# A nanobody against a bacterial pyridoxamine 5'-phosphate oxidase N-terminal domain-containing protein

The starting design is a nanobody (VHH) of 117 residues. Every structure and binding outcome here comes from computation, not experiment.

Target sequence: MSDTQRDAFLDEVRVAVLVIERADKGPLCAPVWYRYADGAFQISMENDSAKAVLLRRAGRASLCVQDESIPYRYVTAEGPIEVEVIGGEVRHELVREMASRYLGDELGRQYADGYPPELEGGALVTLRPRRWRTEMY

Starting nanobody: QVQLVESGGGLVQAGDSLRLSCAASGRTSSIVLMGWFRQAPGKERERVASITVRNGNTDYADSVKGRFTISRDNAKRTLYLQMNTLKPEDTAVYYCAAIADFVDEYWGQGTQVTVSS

Numbering runs sequentially along each chain rather than following an antibody scheme. Residues belong to the binder unless marked as the target's.

The nanobody sits mainly against a helical stretch of the target. In CDR1, V32 and L33 touch target Y111 and Q110, while CDR2 hydrogen-bonds to target Q110, D113 and G114. Framework F37 and R47 lean on target L107, and R47 forms a salt bridge with target E106. CDR3 reaches target P31, W33, L103 and Y111, among others.

## L33E

L33 rests against target Q110. Will the target be bound less tightly after L33E?

Result: Yes, far less tightly, by prediction. No reliable pose emerges, and leucine stays. A carboxylate is probably costly to bury against this helix.

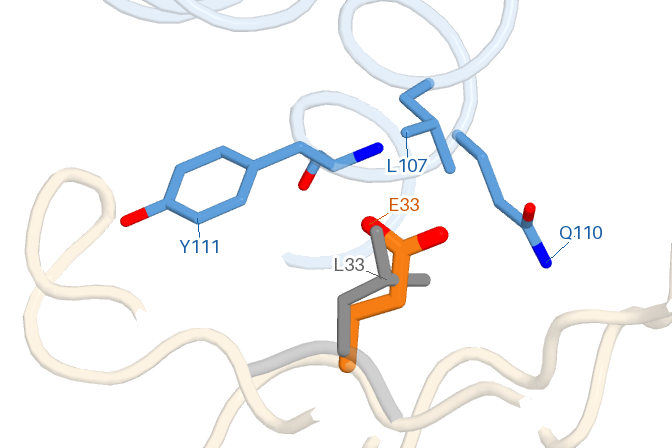
L33E laid onto the earlier pose near target L107, Q110 and Y111, with the old side chain gray, the new one orange and target residues blue. Only one of the repeated predictions is pictured each time, with dashes for its possible hydrogen bonds; only those that persist from model to model count as bonds in the text.

## V32I+I99L

V32 touches target Y111, and I99 touches target L103 and Y111. Does V32I+I99L raise, lower or preserve binding?

Result: It lowers predicted binding, so the starting design stands. I32 also reaches target Y115 and L99 keeps the same partners, but N55 loses its hydrogen bond to the target D113 backbone. Neither replacement can be blamed alone.

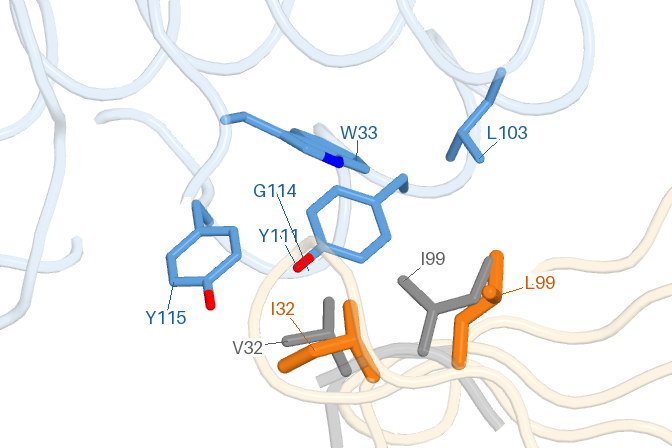
V32I+I99L with target L103, Y111 and Y115.

## V103P

V103 lies against target P31. Would a V103P variant bind better or worse than the best design so far?

Result: Neither; predicted binding is about the same, and valine stays. Proline meets target V15 and W33 instead, while hydrogen bonds to target Q110 rearrange. Gains and losses may cancel.

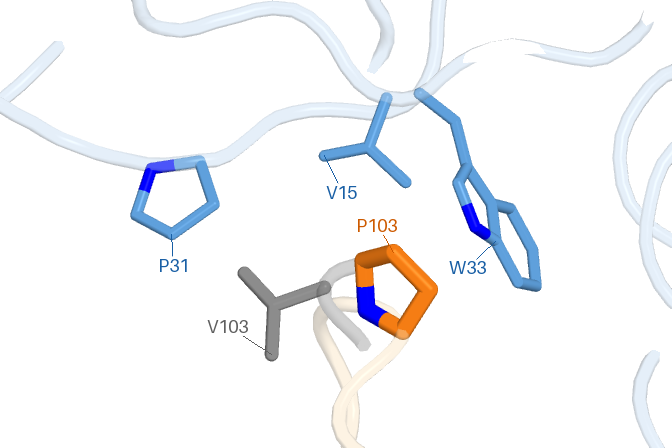
V103P with target V15, P31 and W33.

## I99Y

I99 sits against target L103 and Y111. What would you anticipate from I99Y?

Result: A large predicted improvement, and Y99 is carried forward. Tyrosine keeps both partners, and L33, T52 and R54 gain contacts along the target helices, although N55 loses its hydrogen bond. The broad ring probably fills this hydrophobic patch more fully.

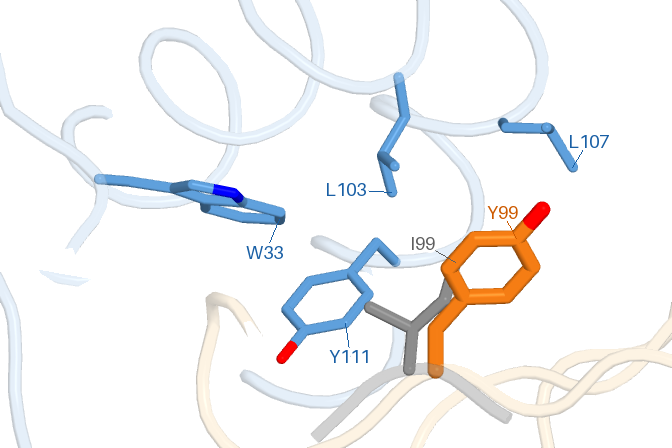
I99Y with target L103, L107 and Y111.

## V32I+F102S+V103P

V32 now touches target Y111 and Y115, and V103 touches target V15, P31, V32 and W33. F102 spreads from target W33 to Y115, with backbone hydrogen bonds to target W33 and Y111. Will V32I+F102S+V103P loosen binding?

Result: No, it is predicted to tighten it, and all three replacements are kept. I32 and P103 retain their predecessors' partners. S102 covers less surface but still contacts target W33 and Y111, while A100 and D101 gain hydrogen bonds to target Y111 and Y115. CDR3 may settle better, though this trial cannot divide the credit.

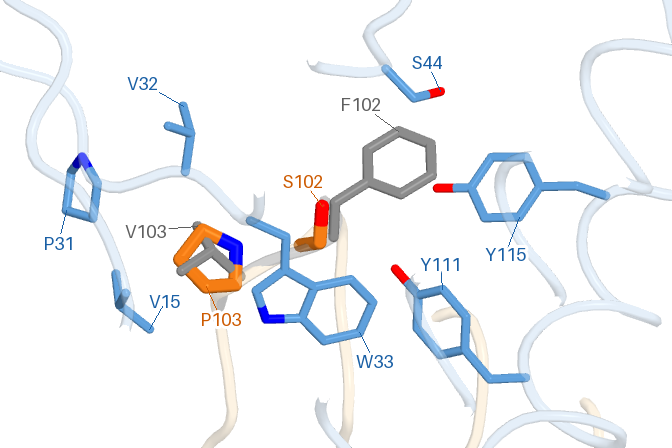
F102S and V103P with target V15, P31, V32, W33 and Y111.

## Y99D

Y99 contacts target L103, L107 and Y111. Does Y99D raise, lower or preserve binding?

Result: It sharply lowers predicted binding, leaving no dependable pose, so tyrosine remains. A short, charged side chain probably cannot cover this oily patch.

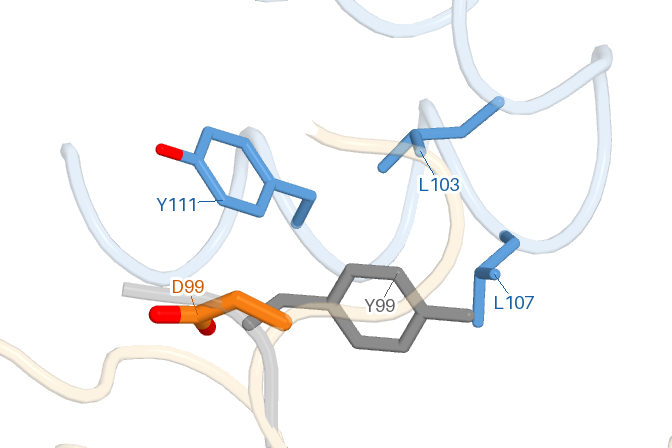
Y99D laid onto the earlier pose, with target L103, L107 and Y111.

## S102D

S102 touches target W33, and its backbone hydrogen-bonds to target Y111. Should S102D bind better or worse?

Result: Worse, in the model, and serine stays. Aspartate gives up both contacts for a salt bridge with target K51, and D101 loses its bond to target Y115. The charge pair apparently does not repay those losses.

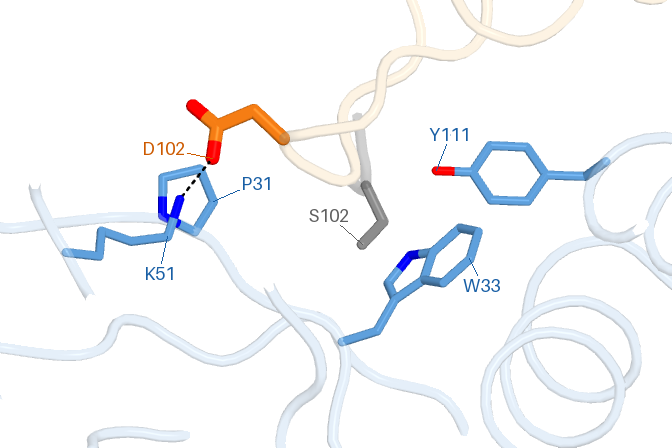
S102D with target W33, K51 and Y111.

## I32L+P103L

I32 lies against target Y111 and Y115, and P103 against target V15, P31, V32 and W33. What would you expect from I32L+P103L?

Result: A steep predicted decline, and neither is kept. With no trustworthy pose, contacts offer no explanation. Both sites stay hydrophobic, so shape may matter at one or both.

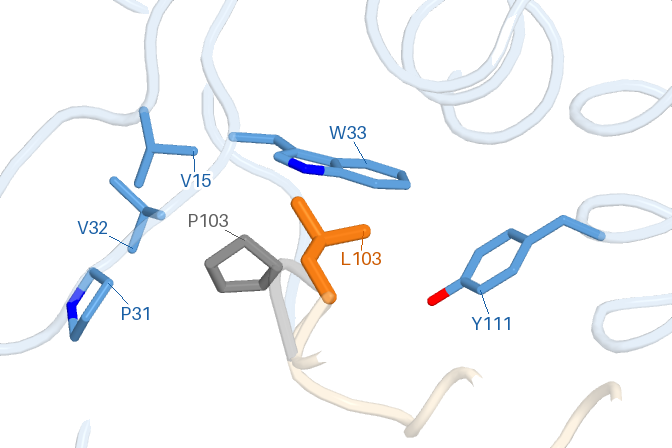
P103L laid onto the earlier pose, with target V15, P31, V32 and W33.

## P103V

P103 nestles among target V15, P31, V32 and W33. Will the target be held less tightly after P103V, which restores the original residue?

Result: Yes, much less tightly in the prediction, so proline remains. Valine touches the same residues, so contacts do not explain the drop. Since V103P was neutral in the starting design, proline's rigidity may matter only alongside the later replacements.

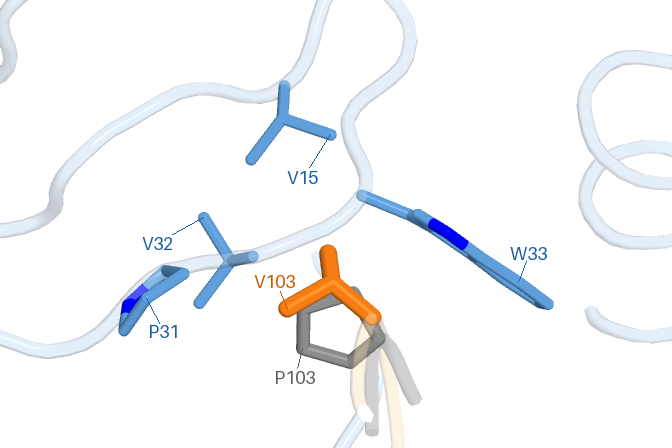
P103V with target V15, P31, V32 and W33.

## I32L+R54L

I32 touches target Y111 and Y115. R54 hydrogen-bonds to the target G114 backbone and lies along target P116 and L119. Does I32L+R54L raise, lower or preserve binding?

Result: It greatly lowers computed binding and is set aside. L32 keeps its partners, but L54 retains only target P116, and T52 loses its bond to the target Q110 backbone. Losing arginine's reach could explain this, but I32L may contribute too.

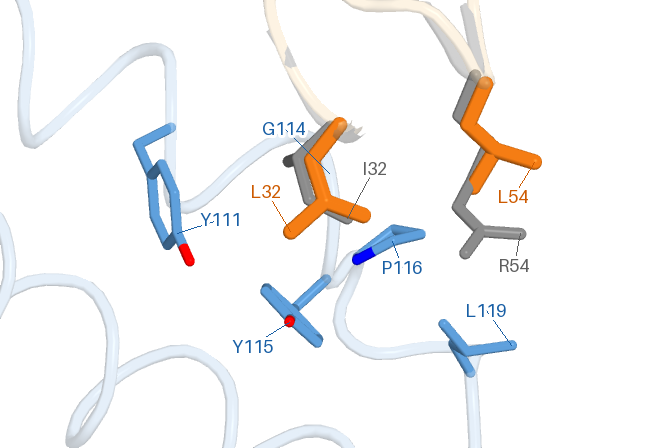
I32L+R54L with target Y111, G114, Y115, P116 and L119.

## L33Y+Y99Q

L33 contacts target L107, Q110 and Y111, while Y99 contacts target L103, L107 and Y111. Is L33Y+Y99Q likely to bind better or worse?

Result: Far worse, by prediction, with no credible pose; both are dropped. Tyrosine may crowd position 33, glutamine may be too polar for position 99, or both.

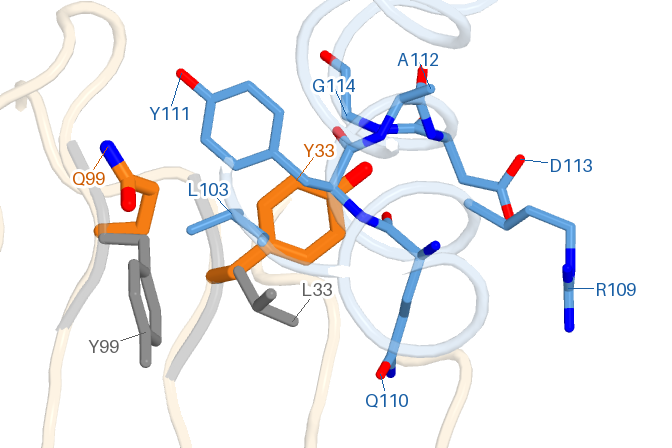
L33Y+Y99Q laid onto the earlier pose, with target L103, Q110 and Y111.

## T52V+D101R

T52 hydrogen-bonds to the target Q110 backbone, and D101 to target Y115. What would you anticipate from T52V+D101R?

Result: A predicted improvement, and both join the best design so far. V52 rests against target Q110 and D113, while R101 only grazes target E46, Y111 and Y115. F37 and R47 regain contact with target L107 as Y99 loses it. Better packing, or a positive charge near an acidic residue, may outweigh the lost hydrogen bonds; the two effects are not separated.

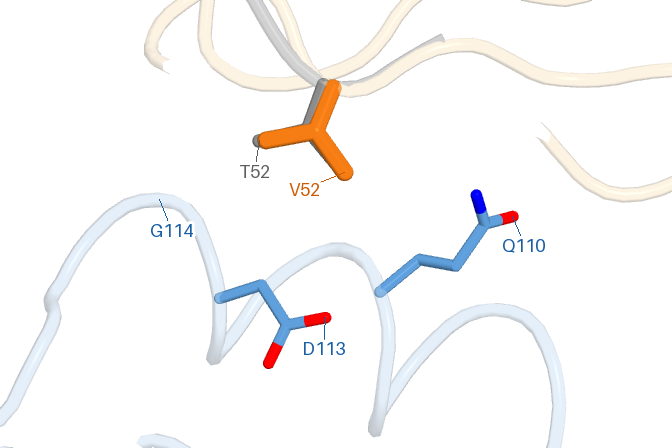
T52V with target Q110, D113 and G114.

## S50F+R54H

S50 hydrogen-bonds to target Q110, and R54 contacts target G114, P116 and L119. Will S50F+R54H weaken binding?

Result: Yes, greatly, according to the model, so neither is kept. The pose shifts: F50 meets target L107, H54 merely brushes target D113, and R47 loses its salt bridge with target E106. Added bulk at 50 or lost reach at 54 could be responsible.

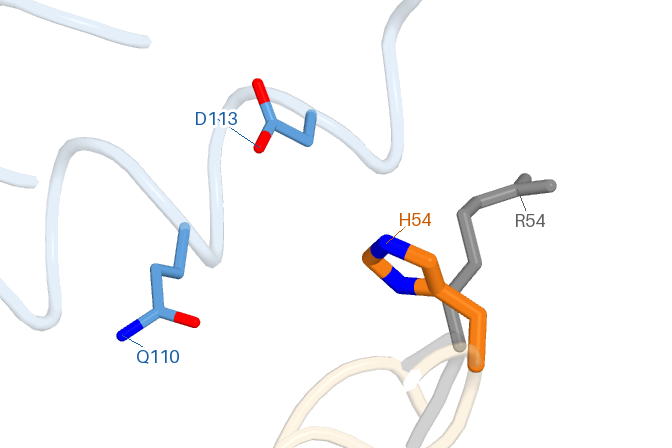
R54H with target Q110 and D113, the old binder laid onto the new pose.

## T58S+S102D

T58 is in only faint contact with target Q110, while S102 contacts target W33 and Y111. Does T58S+S102D raise, lower or preserve binding?

Result: It lowers predicted binding substantially and is discarded. S58 remains peripheral, and D102 again trades serine's contacts for target K51. Its earlier showing makes aspartate the likelier cause, though T58S is untested alone.

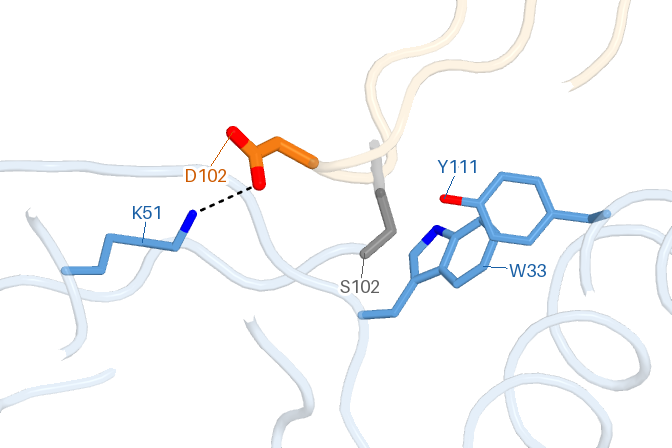
S102D with target W33, K51 and Y111.

## S102I+E105Y

S102 touches target W33 and bonds to target Y111 through its backbone; E105 skims target L103. Should S102I+E105Y bind better or worse?

Result: Much worse, as computed, and both are left out. I102 keeps serine's contacts and also packs against target Y111, Y105 finds no stable partner, and R54 loses its bond to target G114. These changes do not clearly explain so large a drop.

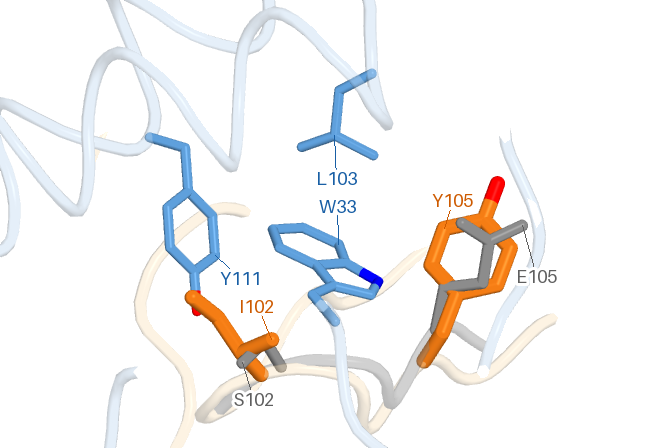
S102I+E105Y with target W33, L103 and Y111.

## The final design

The best design overall carries V32I+T52V+I99Y+D101R+F102S+V103P. It is predicted to bind far better than the start, with a confidently modelled interface.

Final sequence: QVQLVESGGGLVQAGDSLRLSCAASGRTSSIILMGWFRQAPGKERERVASIVVRNGNTDYADSVKGRFTISRDNAKRTLYLQMNTLKPEDTAVYYCAAYARSPDEYWGQGTQVTVSS

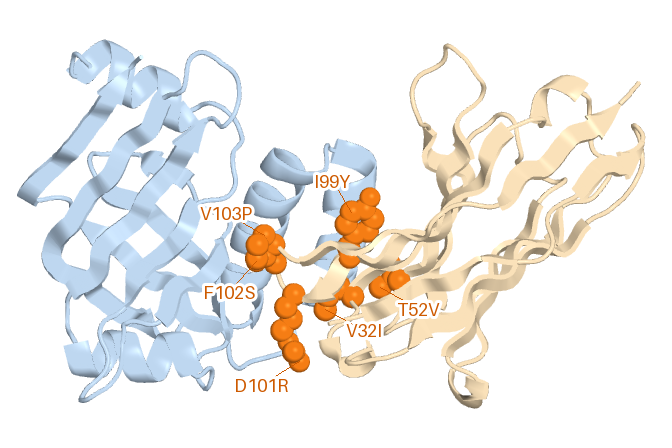
The final complex, with the target pale blue, the binder pale orange and side chains that differ from the start as orange spheres.

## What does this target want from a binder?

The predictions favor hydrophobic cover around target Y111, supplied by I32, L33 and especially an aromatic Y99, which also meets target L103. Backbone hydrogen bonds from A100 and S102 to target Y111 complete this center. Beside target W33, they favor serine at 102 followed by proline at 103, whose benefit depends on the surrounding sequence.

Along the helices, the favored design has small side chains, S50 and V52, at target Q110, and a long R54 reaching target G114, P116 and L119. Framework F37 and R47 cover target L107, with R47 pairing with target E106. V52 and R101 are supported only as a pair.

The predictions argue against acidic residues at 33, 99 and 102, even where a salt bridge forms, and against restoring valine at 103 in the finished loop. Leucine at 32 and replacements of R54 also fare poorly, though they are tested only in combinations.